Side-chain changes in a minibinder against ClpS

The target is the ATP-dependent Clp protease adapter protein ClpS from the PVC group.

Target sequence: MPPPDRATVATPWRPLRRGAWRAATQTDTAPETDTQTTTRLAPPWNVVVHDDPVTTMVYVVRVFMEIFDYGRPKAHELMMEVHTTGRAVVWTGDREQAELFVHKLHGKHLLAHLEQSDADS

Starting binder sequence: SEAERIIAALIEELIKKGEVSEEQMMAIWSLMKKYGLIGELQEEFDRLFEILERQEEERAAANQ

Folding the sequences together gives this model.
């Protein structure tokens, strides 16, 4: 399973290194088993914002509308979730776009990070 | 519904006062959510939030 390996370095797990691909395929044809099964079906990435006592409700709503192009109802809902629970998933999707959003949120001085959604959890 | 009328009246009182705190915004939102009225009272909530926005702008100007 793990460790540096999570990915070899950035993580995942089991087994099994597994196994024969029965891949009948070995007839010159095994697909690459390790990576392909997971990378093509990897769960999406969450952009998470945490509550911050120095930012106001108004500021957070404006940032969400600007960065994500959300309307006020959606931005209000996400802001209230951040404020009431301490954190909210504000966007979910592919890693590159999620990284870009986290970068933009940091430029607006919000506390943000990536979190990979876990399909088996 | 009666909850809808009461919450709308609370919102209108705050709008008429012309001043709202973040704690009051949270309380109003929590009531709207508890009674399933977020969609029904969205416009009223937006008007109240505009009061908060104006207050923030006034505080920023006064601190210059």
């Amino acid at each position: 399973m793990p460790p540096p390996d999570r990915a070899t370095v950035a993580t995942p797990w089991r087994p099994l290194r597994r196994g024969a691909w029965r891949a009948a395929t070995q007839t010159d044809t095994a697909p690459e088993t390790d990576t392909q099964t997971t990378t093509r079906l990897a769960p999406p990435w969450n952009v998470v914002v945490h509550d911050d006592p120095v930012t106001t409700m108004v500021y957070v709503v404006r940032v969400f509308m600007e960065i994500f192009d959300y309307g006020r109802p959606k931005a209000h809902e996400l802001m209230m979730e951040v404020h009431t629970t301490g954190r909210a998933v504000v966007w979910t999707g592919d890693r590159e776009q999620a990284e870009l959003f986290v970068h933009k949120l940091h430029g607006k001085h919000l506390l943000a990070h990536l979190e990979q959604s876990d399909a088996d959890s | 519904s009666e909850a809808e009328r009461i919450i709308a009246a609370l919102i209108e009182e705050l709008i008429k006062k012309g001043e709202v705190s973040e704690e009051q915004m949270m309380a109003i939102w929590s009531l709207m959510k508890k009674y399933g009225l977020i969609g029904e009272l969205q416009e009223e909530f937006d008007r109240l939030f505009e009061i908060l926005e104006r207050q923030e702008e006034e505080r920023a100007a006064a601190n210059q």

Every structure and effect described here comes from computational prediction of the interface, not from measurement.

1. After p.Glu56His, the binder is predicted to bind far more loosely than the starting design, which is retained. Glu56, in binder helix 3, lies against target Thr56 and Val58, whereas histidine touches only Val58. A flexible carboxylate may suit the threonine's hydroxyl group better than an imidazole ring does.

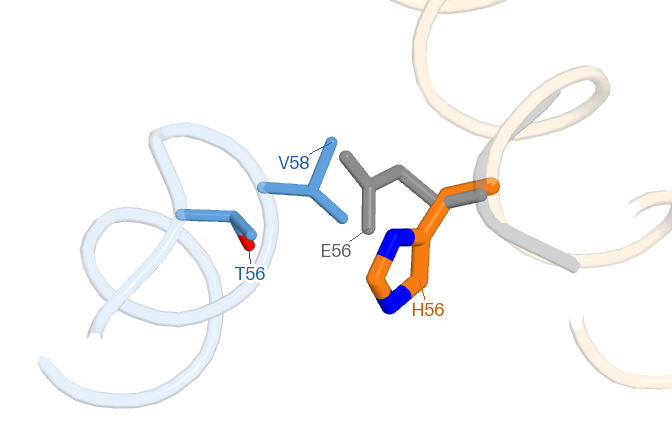
The p.Glu56His change beside target Thr56 and Val58, with the old side chain gray, the new one orange and target residues blue. Dashes in these pictures mark polar contacts in a single prediction; the description keeps to bonds found in a majority of the models.

2. Carrying p.Trp29Phe, the binder is predicted to interact much more weakly than the starting design. In helix 2, either ring rests on target Glu77 and Met80, so the contacts do not explain the loss. The larger surface of the indole, or its NH group, may matter.

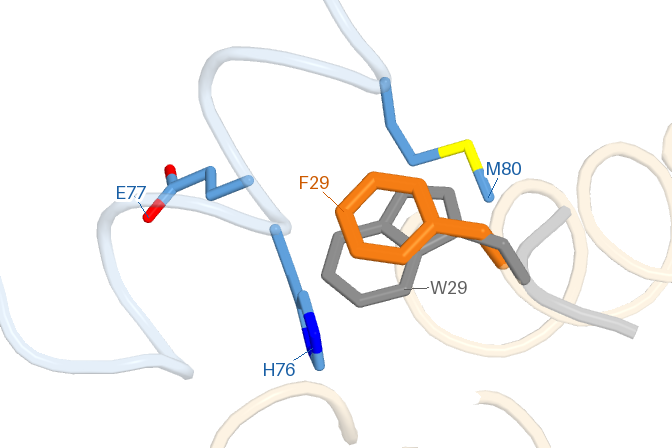
The p.Trp29Phe change with target His76, Glu77 and Met80.

3. For p.Phe49Ile, the expected outcome is far looser binding than at the start. Phe49, in helix 3, nestles among target Met57, Val58, Val61, His76 and Met79, but the isoleucine variant cannot be placed reliably. A shorter, branched side chain probably fills this largely hydrophobic pocket poorly.

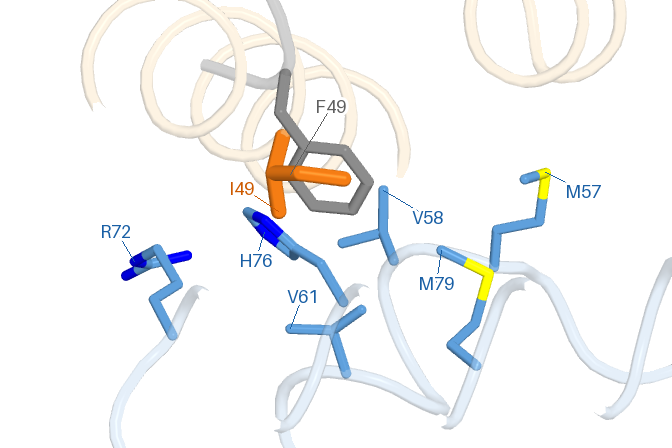
The p.Phe49Ile change among target Met57, Val58, Val61, His76 and Met79.

4. The binder with p.Met26Gln, p.Phe45Thr and p.Phe49Gln is predicted to underperform the starting design by a wide margin. Originally, binder Met26 touches target His83 and Thr84, Phe45 covers target His76 and Met80, and Phe49 fills its pocket. The variant has no dependable binding arrangement. Making three nonpolar side chains polar plausibly removes favorable burial, though their effects cannot be separated.

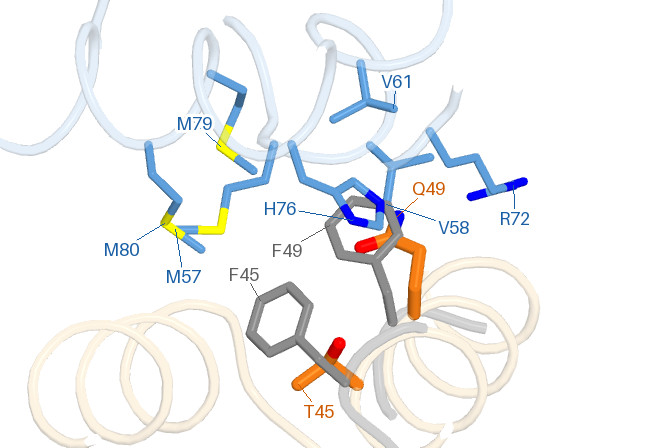
The p.Phe49Gln and p.Phe45Thr changes, laid onto the earlier pose, near target Met57, His76, Met79 and Met80.

5. After p.Phe45Met, the binder is predicted to bind more loosely than the starting design. Methionine in helix 3 keeps the contact with target His76 but loses target Met80. Binder Asp46 also loses its hydrogen bond to that histidine, while binder Phe49 gains contact with target Arg72. The rigid ring seems to span this surface better than a flexible chain.

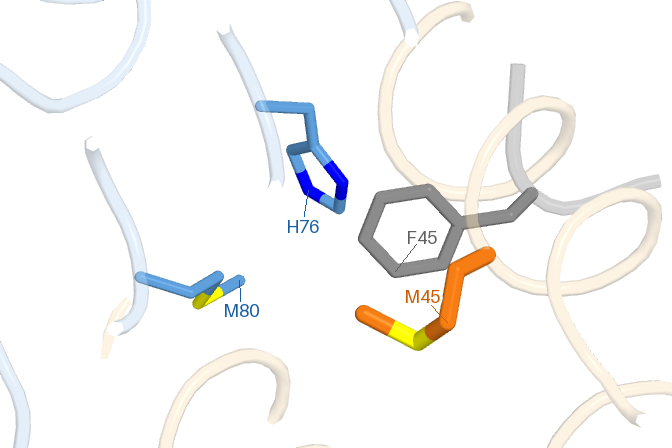
The p.Phe45Met change with target His76 and Met80.

6. Carrying p.Gln42Met, the binder forms a stronger predicted interaction than the starting design and becomes the best design so far. Gln42, in helix 3, touches target Pro73; methionine reaches target His76 as well, and binder Asp46 gains a salt bridge to target Arg72. A nonpolar thioether probably sits against the two rings more comfortably than an amide.

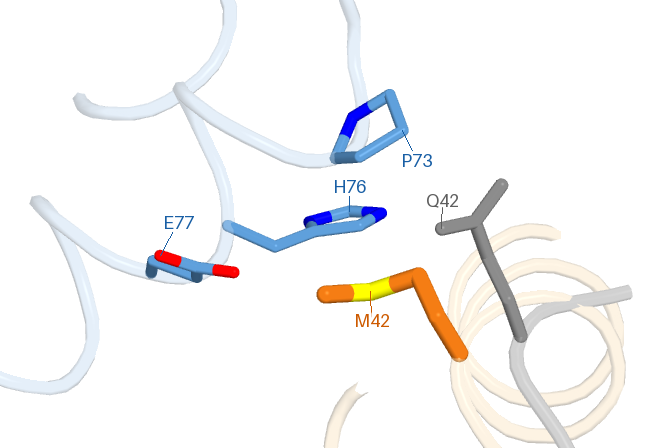
The p.Gln42Met change with target Pro73, His76 and Glu77.

7. With p.Glu50Asp added, the computed outcome is much looser binding than in the best design so far. Glu50, in helix 3, only grazes target Arg72, whereas the shorter aspartate forms a salt bridge with it. This apparent gain leaves the result unexplained, and the change is set aside.

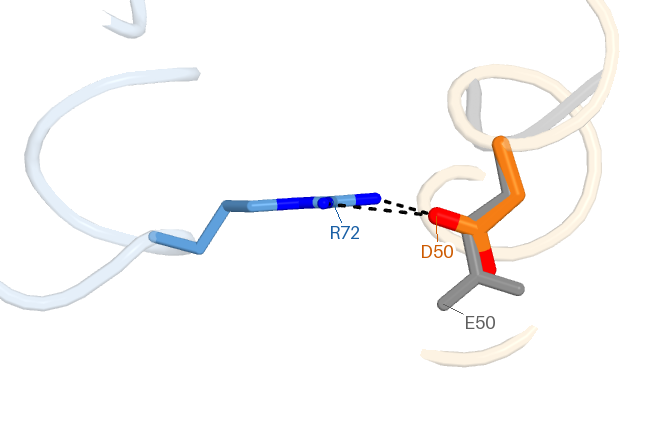
The p.Glu50Asp change beside target Arg72.

8. The binder with p.Glu22Thr and p.Phe49Leu is expected to fall far short of the best design so far. Glu22, in helix 2, lies against target Met57 and hydrogen-bonds to its backbone, and binder Phe49 touches the same methionine from its pocket. The variant's placement is uncertain. Threonine may be too short for that bond, and leucine lacks a broad aromatic face; either could be responsible.

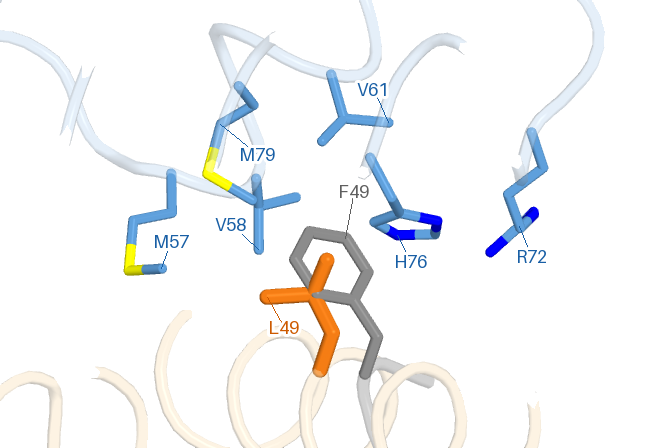
The p.Phe49Leu change among target Met57, Val58, Val61, His76 and Met79.

9. After p.Phe49Ile and p.Glu53Ile, the binder is predicted to bind far more loosely than the best design so far. Glu53, one helical turn from binder Phe49, touches target Val58 and pairs with target Arg72, an ionic link that isoleucine cannot make. No reliable complex emerges, as in step 3, so extra hydrophobicity nearby does not appear to replace the ring.

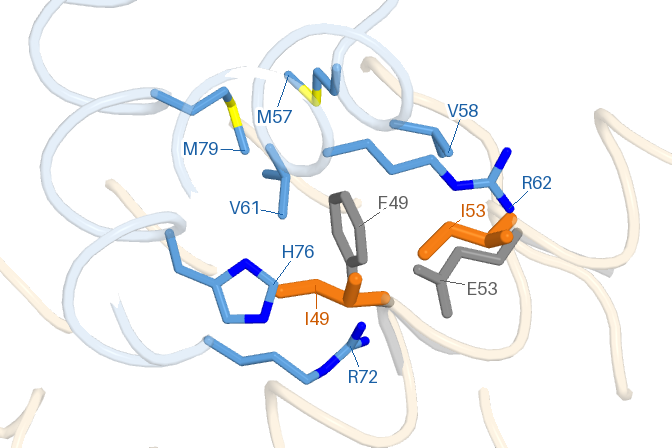
The p.Phe49Ile and p.Glu53Ile changes, laid onto the earlier pose, near target Val58, Val61, Arg62 and Arg72.

10. Carrying p.Ile6Glu, p.Ile51Val and p.Glu56His, the binder has a weaker modelled interaction than the best design so far. Positions 6 and 51, in helices 1 and 3, make no lasting target contact before or after. Binder His56 touches both target Thr56 and Val58 here, but lacks the hydrogen bond that glutamate now makes to the threonine. That loss may contribute, as may effects on the binder's own fold.

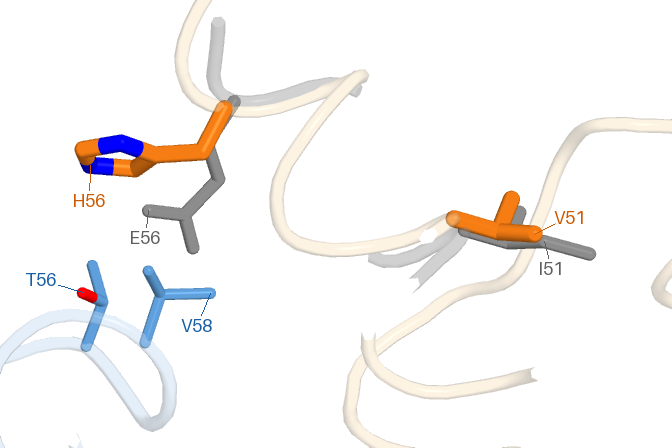
The p.Glu56His and p.Ile51Val changes with target Thr56 and Val58.

11. For p.Asp46Ser, the prediction is far looser binding than in the best design so far. Serine in helix 3 keeps the hydrogen bond to target His76 and touches target Pro73, but gives up aspartate's packing and salt bridge with target Arg72. Binder Glu50 and Glu53 gain contacts, while binder Met25, Phe45 and Glu56 lose some. Serine may simply be too small to reach the arginine.

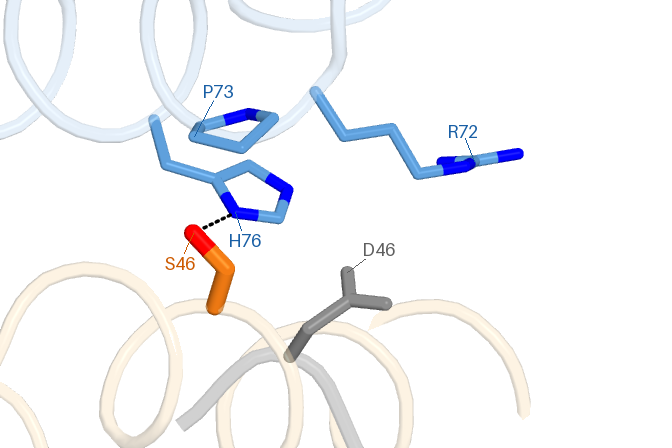
The p.Asp46Ser change with target Arg72, Pro73 and His76.

12. The binder with p.Glu22Ile, p.Asp46Thr and p.Phe49Ser is predicted to trail the best design so far by a long way. These changes remove the carboxylate bonded to target Met57, the carboxylate linking target Arg72 and His76, and the ring in the pocket. No trustworthy arrangement results. Step 3 suggests that losing the ring could suffice, although nothing is isolated here.

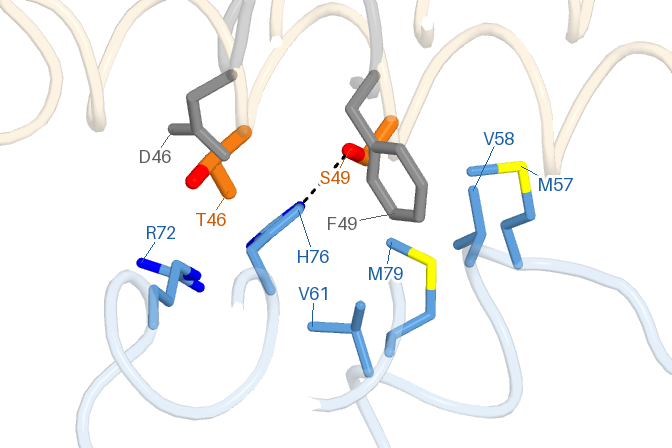
The p.Phe49Ser and p.Asp46Thr changes near target Met57, Val61, Arg72 and His76.

13. After p.Leu52Trp, the binder is expected to hold the target far more loosely than the best design so far. Leu52, in helix 3, rests on target Met57 and Val58, whereas the tryptophan variant cannot be positioned with confidence. The site is hydrophobic but may lack room for an indole.

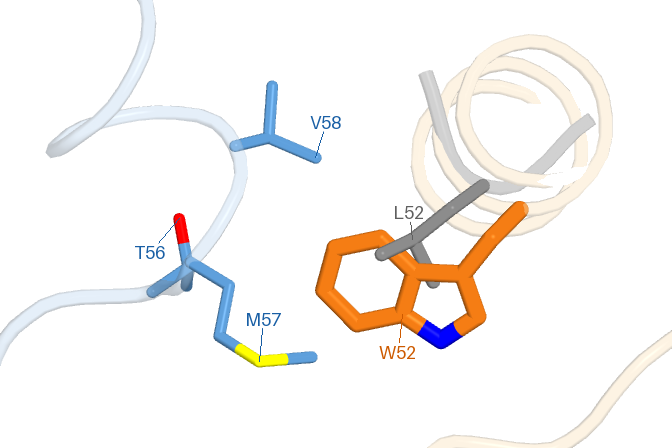
The p.Leu52Trp change with target Thr56, Met57 and Val58.

14. Carrying p.Trp29Ile, the binder has a much weaker computed interaction than the best design so far. Tryptophan covers target His76, Glu77 and Met80; isoleucine meets target Met79 and Met80, and the binder shifts. Binder Lys33 and Ile38 gain contacts, but Met42 leaves target Pro73 and His76, and Leu52 leaves target Met57. Together with step 2, this suggests that the large indole helps seat the binder.

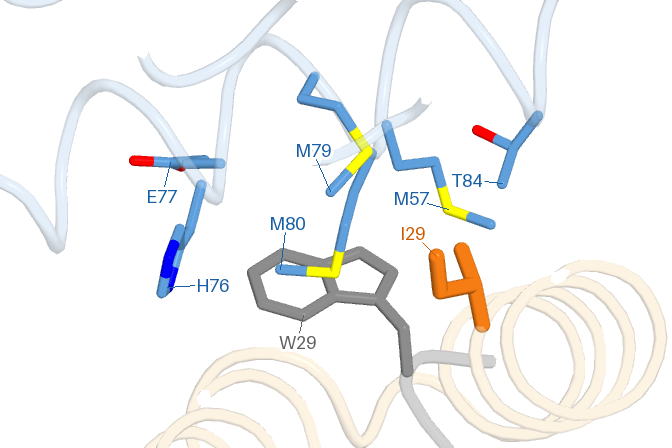
The p.Trp29Ile change near target His76, Glu77, Met79 and Met80.

15. For p.Tyr35His with p.Glu50Asp, the expected result is far looser binding than in the best design so far. Position 35, in helix 2, has no persistent target contact with either side chain. Binder Asp50 again turns a glancing contact with target Arg72 into a salt bridge, and again the contacts do not account for the decline.

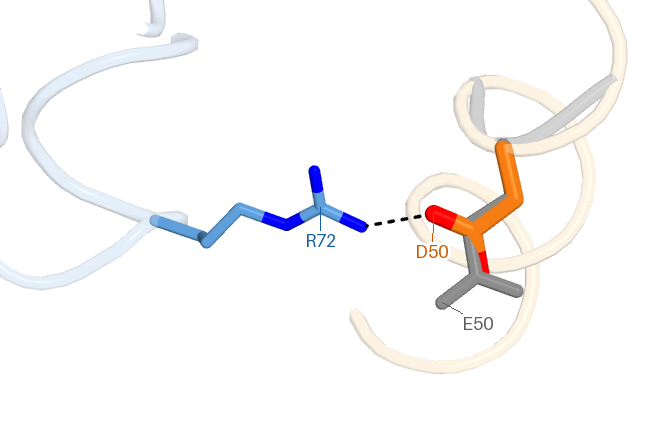
The p.Glu50Asp change beside target Arg72, with the old binder laid onto the new pose.

16. The binder with p.Leu10Ile and p.Asp46Leu is predicted to outbind the best design so far, and both changes are kept. Position 10, in helix 1, has no regular target partner in either form. Binder Leu46 trades aspartate's salt bridge and hydrogen bond for packing across target Arg72, Pro73 and His76. Binder Glu50 takes over the bridge to the arginine, while binder Met42 and Phe45 leave the histidine. Nonpolar coverage of this patch plausibly helps, though neither change is tested alone.

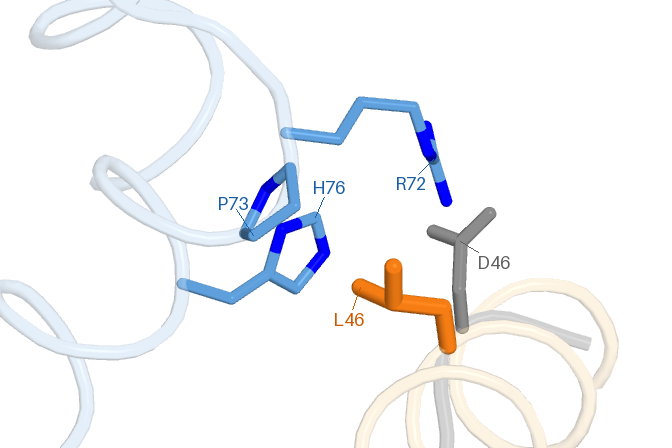
The p.Asp46Leu change with target Arg72, Pro73 and His76.

17. After p.Met26Ala, p.Ser30Arg and p.Glu50Asp, the binder is expected to bind more tightly than the best design so far, and all three are kept. In helix 2, Met26 lies against target Met57 and Thr84, which alanine only brushes; Arg30 reaches that threonine, where serine has no stable contact. Binder Asp50 preserves the bridge to target Arg72. Elsewhere, binder Trp29 gains a hydrogen bond to target Glu81, and binder Glu53 gains packing and a salt bridge with target Arg62. These new polar links may underlie the improvement, but no single change can be credited.

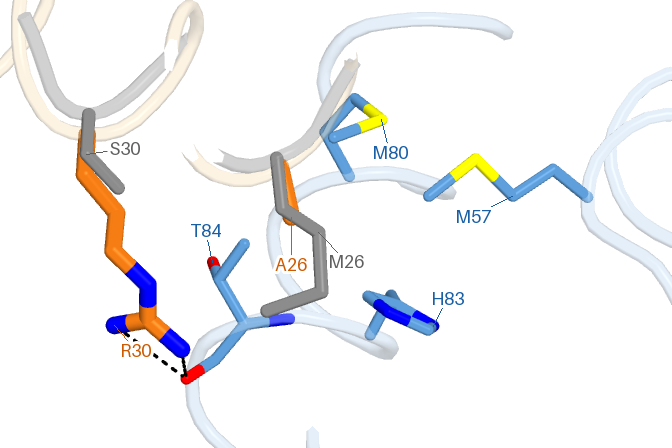
The p.Met26Ala and p.Ser30Arg changes with target Met57, Met80, His83 and Thr84.

The best design overall comes from step 17 and combines p.Leu10Ile, p.Met26Ala, p.Ser30Arg, p.Gln42Met, p.Asp46Leu and p.Glu50Asp. Its interface is modelled with confidence, and its predicted binding is far stronger than that of the starting design.

Final binder sequence: SEAERIIAAIIEELIKKGEVSEEQMAAIWRLMKKYGLIGELMEEFLRLFDILERQEEERAAANQ

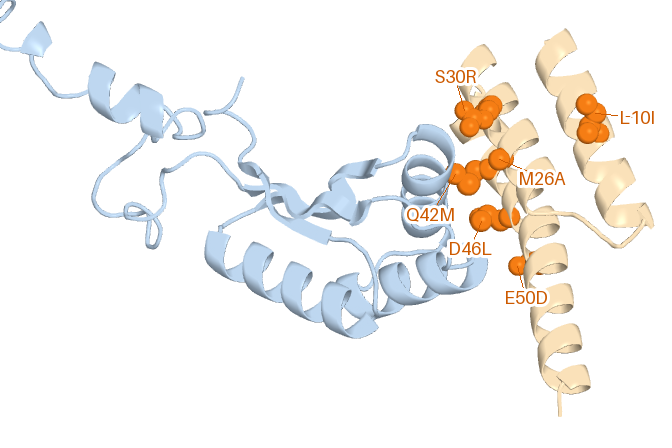
The whole final complex, with the target pale blue, the binder pale orange and side chains that differ from the start as orange spheres.

The predictions favor a hydrophobic core presented by binder helices 2 and 3. Its clearest anchors are Phe49, in the pocket of target Met57, Val58, Val61, His76 and Met79, and Trp29, against target Glu77, Met80 and Glu81. Phe45 supports them on target Met80, as does the moderately sized Leu52 on target Met57 and Val58. Around target Pro73, methionine is favored at binder position 42, and leucine at 46 is part of a favored pair.

Polar contacts surround this core in the final model. Binder Glu22 bonds to the backbone of target Met57, and binder Glu56 to target Thr56. Binder Asp50 pairs with target Arg72, binder Glu53 and Glu57 with target Arg62, and binder Lys33 with target Glu81, though most of these links are not tested individually.

The predictions disfavor replacing the aromatic residues at binder positions 29, 45 and 49, and placing tryptophan at 52, serine at 46 or histidine at 56. An added salt bridge is no guarantee of improvement: binder Asp50 fares poorly in designs that retain Asp46, yet belongs to the best one, so it needs to be judged together with its neighbors.